The target is a jacalin-type lectin domain-containing protein from Psilocybe cubensis.

Target sequence: MSSNLTESDSTTVASPPDDDKGTVSFPYKGGSGGNPFDDFHPTRKVITQIRVRAAKNIDAIQVFYDDNTIPTQIHGGTGGDVYDFYLEKGEKIVKIDGRAAKLIDRLQFHTDTGRASPPYGGSGGDNFSWQAPEGYFLRYFTGRSAKMVDGLQGFFQTE

Starting minibinder: QSFADLSPEEQAKVRQYEQLYQQYEQLVQEAKQRRKQAGEPDDDDYDYNDGDYSEYDDPKLSPEDRALLKKADELNQQAYQAGQ

Every structure and binding effect here is a computer prediction, not a measurement.

## Variant 1

Q: Binder loop residue Y53 grazes target K147, while N76 in helix 2 rests on target I74 and hydrogen-bonds to its backbone. After Y53W and N76I, is the binder predicted to attach better than the starting design, our first template?

A: No, less well. No reliable binding pose emerges, so neither the bulkier ring nor the loss of the polar amide can be singled out.

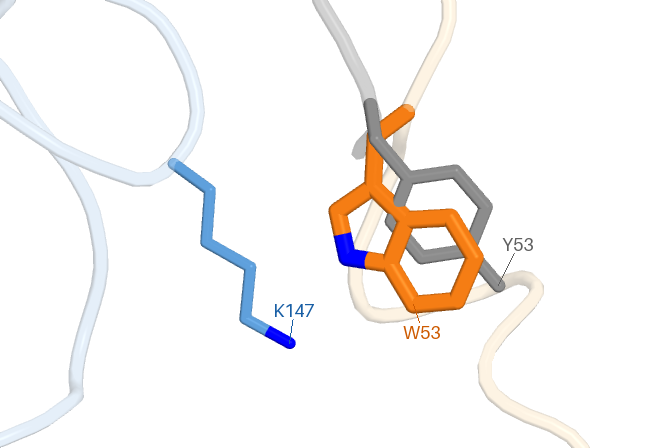
Y53W beside target K147, with the old side chain gray, the new one orange and target residues blue. In every panel, a dashed line is a polar contact in that particular model; some don't hold up in repeat predictions, and the text doesn't count them.

## Variant 2

Q: In binder helix 1, V14 touches target T69, and Y17 hydrogen-bonds to target Q62 while lying against I70 and P71. Do V14A and Y17R make a weaker predicted binder?

A: Yes, a weaker one, with no dependable pose. Shrinking the valine and replacing the ring with a flexible, charged chain may both reduce nonpolar packing.

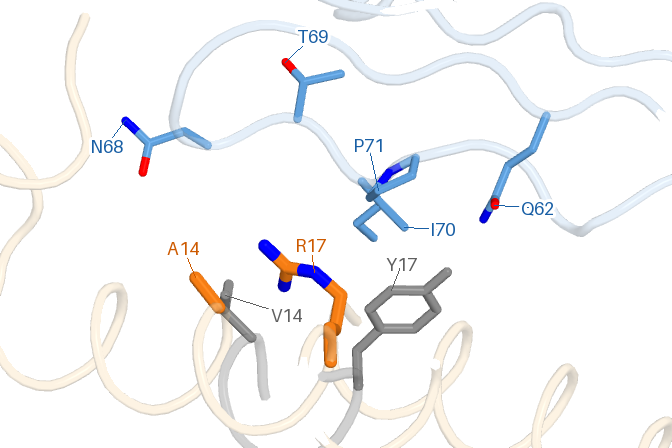
Y17R and V14A near target Q62, T69, I70 and P71.

## Variant 3

Q: Binder E25 in helix 1 forms a salt bridge with target R53, and Y80 in helix 2 leans on target Q73. With E25D and Y80H, is modelled binding less or more avid than the template's?

A: About equally avid, and the template stays. The shorter D25 makes no lasting contact, and binder Y21 loses its hydrogen bond to target R51. H80 touches target T72 and Q73 and hydrogen-bonds to the Q73 backbone, perhaps offsetting those losses.

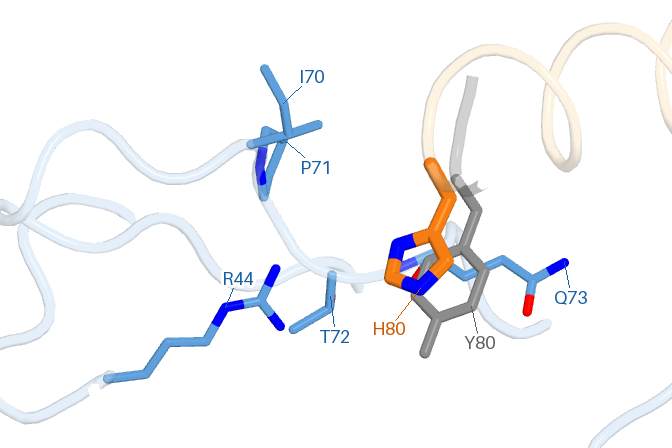
Y80H near target T72 and Q73.

## Variant 4

Q: Binder loop residue E55 lies against target K147, and binder N76 contacts target I74. Do E55Q and N76H improve predicted attachment?

A: No, the variant attaches less well, and its placement is uncertain. Removing a negative charge near the lysine or fitting a ring beside I74 could be responsible.

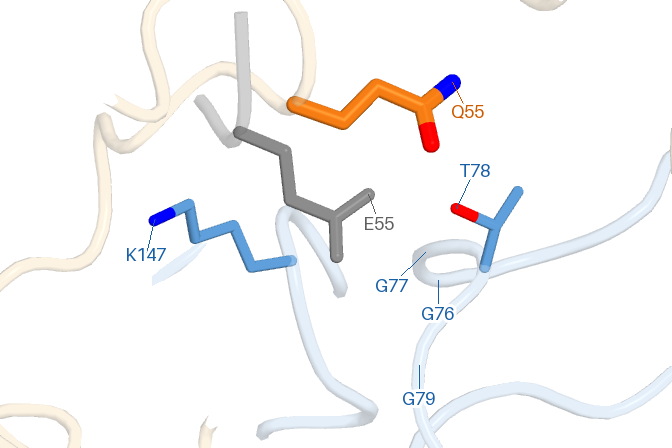
E55Q near target G77, T78 and K147.

## Variant 5

Q: In the binder's loop, N49 brushes target K102 and L103, and E55 rests on target K147. Do N49D and E55W weaken predicted binding?

A: No, they strengthen it, and this variant becomes the template. W55 lies against target A146 and K147, while D49 has no stable contact. Binder Q1 now touches target D67, and binder D58 loses its salt bridge to K147. The broad indole may suit the lysine's hydrocarbon stem, though the two substitutions are not tested separately.

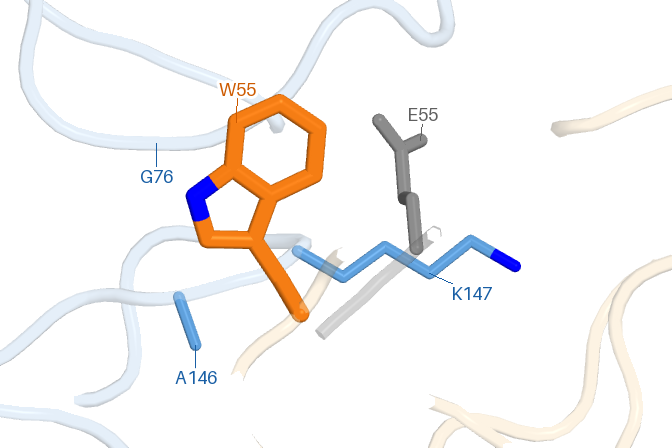
E55W near target A146 and K147, with the old binder overlaid on the new pose.

## Variant 6

Q: Binder loop residue D43 skims target T78 and G79, while loop residues D57 and K60 and helix 2's A82 have no lasting target contact. With D43M, D57E, K60R and A82I, is predicted binding less or more avid?

A: Far more avidly bound in the model, this variant becomes the template. I82 packs against target I70, M43 only grazes target T78, E57 stays free, and R60 sits near the like-charged target K147.

The pose also shifts. Binder L6 meets target T69, binder Q1 trades contacts with target D67 and N68 for a backbone hydrogen bond to D66, and binder Y48 leaves target M148 and hydrogen-bonds to D150. Added nonpolar packing and the new seating plausibly help, but no single substitution can take the credit.

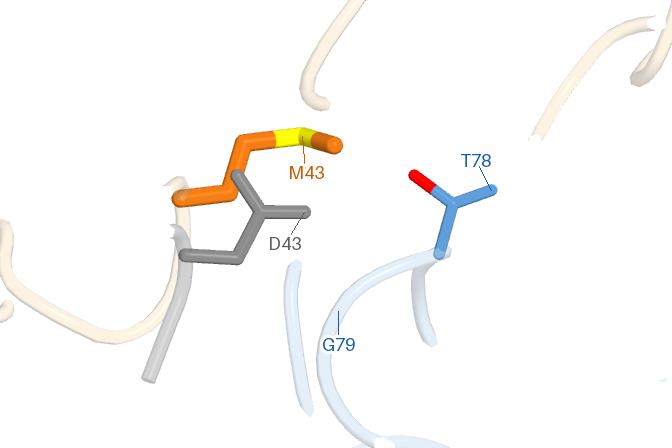
D43M near target T78 and G79.

## Variant 7

Q: Neither binder E30 in helix 1 nor S62 in the loop steadily touches the target. After E30Q and S62A, is the binder expected to attach better?

A: Yes, it attaches better and becomes the template. Neither new residue makes a steady contact. Binder Y53 gains a hydrogen bond to target K147, while binder N76 loses its bond to the target I74 backbone, which therefore seems dispensable. The contacts do not clearly explain the gain, which may be indirect.

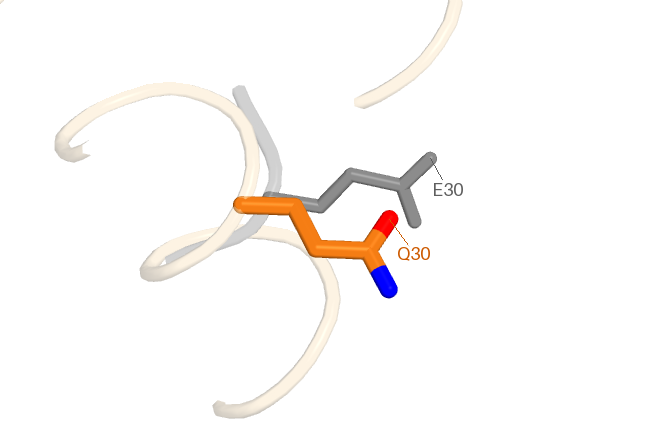
E30Q, with no target residue close enough to be drawn.

## Variant 8

Q: Binder W55 covers target K147 and hydrogen-bonds to its backbone, and binder R60 lies near that lysine's positive charge. Do W55D and R60D make a weaker predicted binder?

A: Yes, a far weaker one. D55 turns to target G77 and T78, hydrogen-bonding with the latter, and D60 finds no partner. Binder Y48 loses target K102, L103 and D150. Despite new hydrogen bonds from binder Y53 and N76, opposite charge seems a poor replacement for a ring against K147.

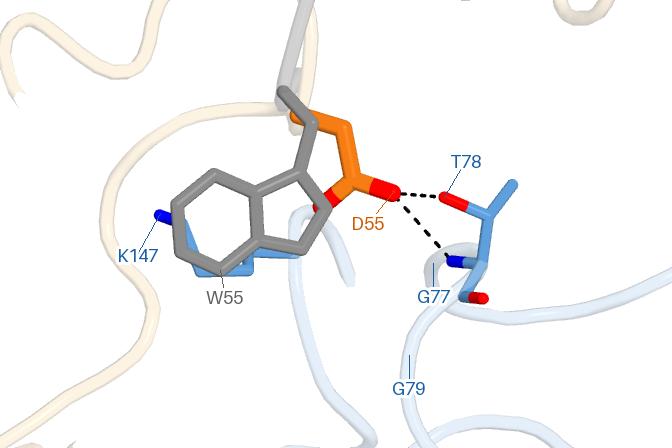
W55D near target G77, T78 and K147.

## Variant 9

Q: Binder Y17 engages target Q62, I70 and P71, and binder M43 now rests on target T78 and G79. In the binder's loop, Y56 has no steady contact and R60 neighbors target K147. Is the Y17R, M43G, Y56D, R60D variant predicted to bind less or more avidly?

A: Far less avidly, with no trustworthy pose. Y17R again accompanies a loss, but glycine could also loosen the loop, and the added aspartates could repel its many acidic residues.

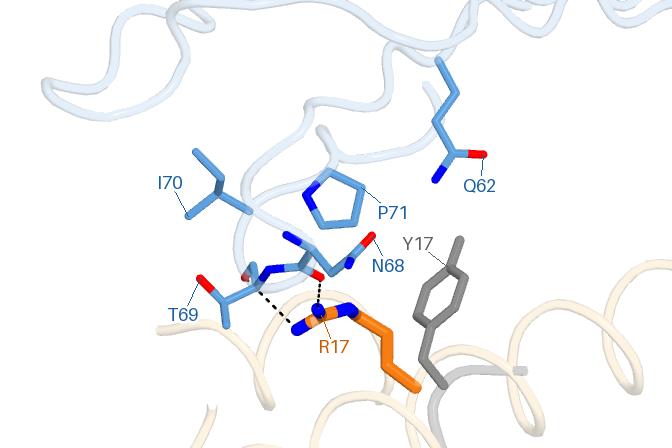
Y17R near target Q62, I70 and P71.

## Variant 10

Q: Binder V28 in helix 1 touches target T78. In the binder's loop, D42 hydrogen-bonds to the target G80 backbone, and S54 grazes target K147. Binder D44 nestles against target A55, K56 and the like-charged D59, hydrogen-bonding to the K56 and N57 backbone. Do V28D, D42H, D44Y and S54K improve predicted attachment?

A: No, it is far poorer, and the model cannot place the binder with confidence. Rings may not fit where small aspartates meet the target backbone, and D28 puts charge into a packing contact. Their separate effects are unknown.

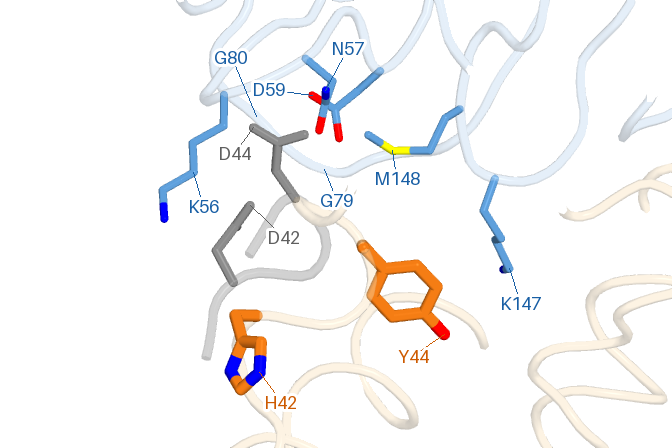
D44Y and D42H near target K56, N57, D59 and G80.

## Variant 11

Q: Binder Y17 bonds to target Q62 and lies on I70 and P71, while A79 in binder helix 2 just reaches I70. Do Y17H and A79F weaken predicted binding?

A: Yes, greatly. H17 touches target F64 and P71 but lacks the Q62 bond and the I70 contact. F79 meets target I74, binder N76 regains its bond there, and binder M43 slips off target G79. Histidine may be too short to replace tyrosine, or phenylalanine may crowd the interface.

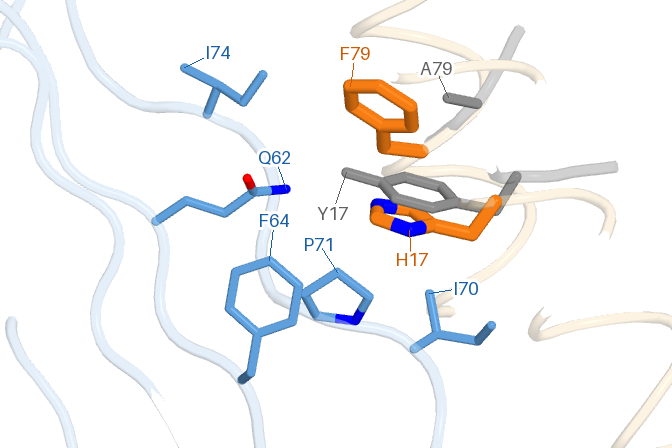
Y17H and A79F near target Q62, F64, I70, P71 and I74.

## Variant 12

Q: In binder helix 1, V14 touches target T69, and K32 bonds to the target G80 backbone near the like-charged R53. In the binder's loop, Y48 lies on target K102 and L103 and bonds to D150, while D58 forms a salt bridge with target K147. With V14L, K32M, Y48R and D58E, is modelled binding less or more avid?

A: Far less avid, with no reliable pose. Arginine may be unwelcome beside K102, and methionine cannot supply lysine's hydrogen bond, but any of the substitutions could contribute.

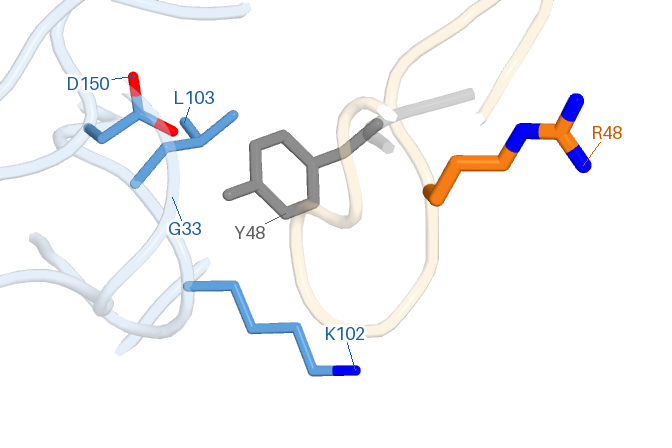
Y48R near target K102, L103 and D150, with the variant overlaid on the template's pose.

## Variant 13

Q: Binder Y21 in helix 1 lies against target R51 and I74, and binder W55 against target K147. After Y21D and W55D, is the binder predicted to attach better?

A: No, less well. D21 forms a salt bridge with R51 but leaves I74, and binder K32 pairs with target D81. D55 again moves to target G77 and T78, binder Y48 loses its partners, and binder D52 nears the like-charged target D150. The new salt bridges apparently cannot make up for the lost aromatic packing.

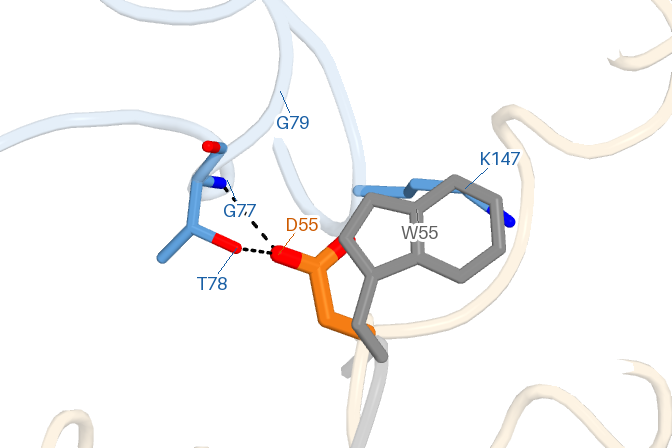
W55D beside target G77, T78 and K147.

## Variant 14

Q: Binder M43 rests on target T78 and G79, and binder W55 on target K147. Do M43Y and W55E make a weaker predicted binder?

A: Yes, a weaker one. Y43 touches target G79 and K147, and E55 touches target G77, T78 and K147, hydrogen-bonding to T78. Binder Y48 shifts from target K102, L103 and D150 to K147 and M148. Each acidic replacement of W55 displaces Y48, suggesting that tryptophan helps organize this loop.

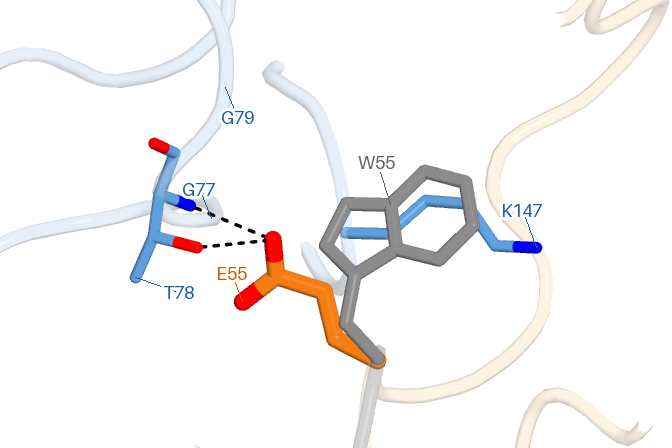
W55E near target G77, T78 and K147.

## Variant 15

Q: Binder Q1, at the N-terminus, brushes target D66 and D67, and binder D58 packs and forms a salt bridge with target K147. Is the Q1S, D58N variant predicted to bind less or more avidly?

A: Far less avidly. S1 hydrogen-bonds to target D66 and N68, but the neutral N58 only skims K147. Binder G51 bonds to K147, binder D52 approaches target G33 and D150, binder M43 loses target T78 and G79, and binder Y48 loses its D150 bond. Removing the charge may unsettle the loop, although Q1S could also contribute.

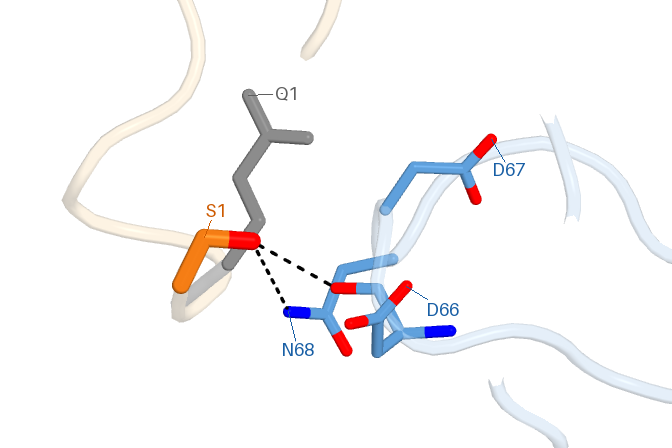
Q1S near target D66, D67 and N68.

## What the target wants

The best design is variant 7, predicted to bind far better than the start and with a confidently modelled interface. It carries E30Q, D43M, N49D, E55W, D57E, K60R, S62A and A82I.

Final sequence: QSFADLSPEEQAKVRQYEQLYQQYEQLVQQAKQRRKQAGEPDMDDYDYDDGDYSWYEDPRLAPEDRALLKKADELNQQAYQIGQ

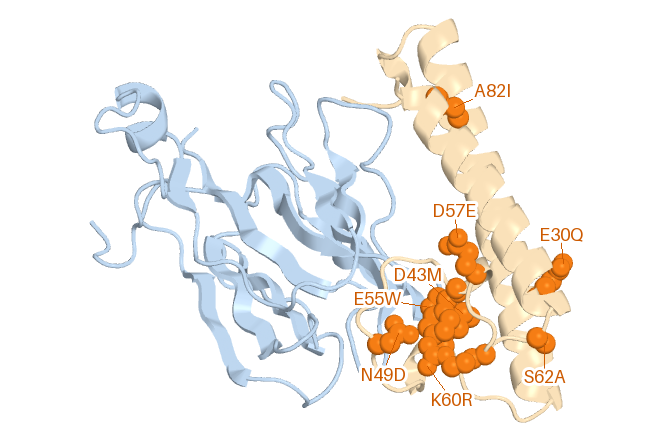
The final complex, with the target pale blue, the binder pale orange and side chains that differ from the start as orange spheres.

The predictions favor aromatic and nonpolar side chains along the target's T69 to T78 stretch. Binder L6 and V14 meet T69, Y17 and I82 meet I70, Y21 and Y24 meet I74, and V28, M43 and L69 meet T78. Binder Y17 also bonds to target Q62, whereas the salt bridge from binder E25 to target R53 appears negotiable.

In the binder's loop, they favor surrounding target K147 with the rings of Y53 and W55 and the acids D49 and D58. Binder Y48 suits target K102, L103 and D150, and the small aspartates at binder positions 42 and 44 suit the target backbone at G80, K56 and N57.

Since every variant combines substitutions, these preferences are inferences. The predictions argue against replacing binder Y17 or Y48, making position 55 acidic, adding bulk at 42 and 44, or neutralizing D58. Extra hydrogen bonds or salt bridges are not expected to help when they cost aromatic packing.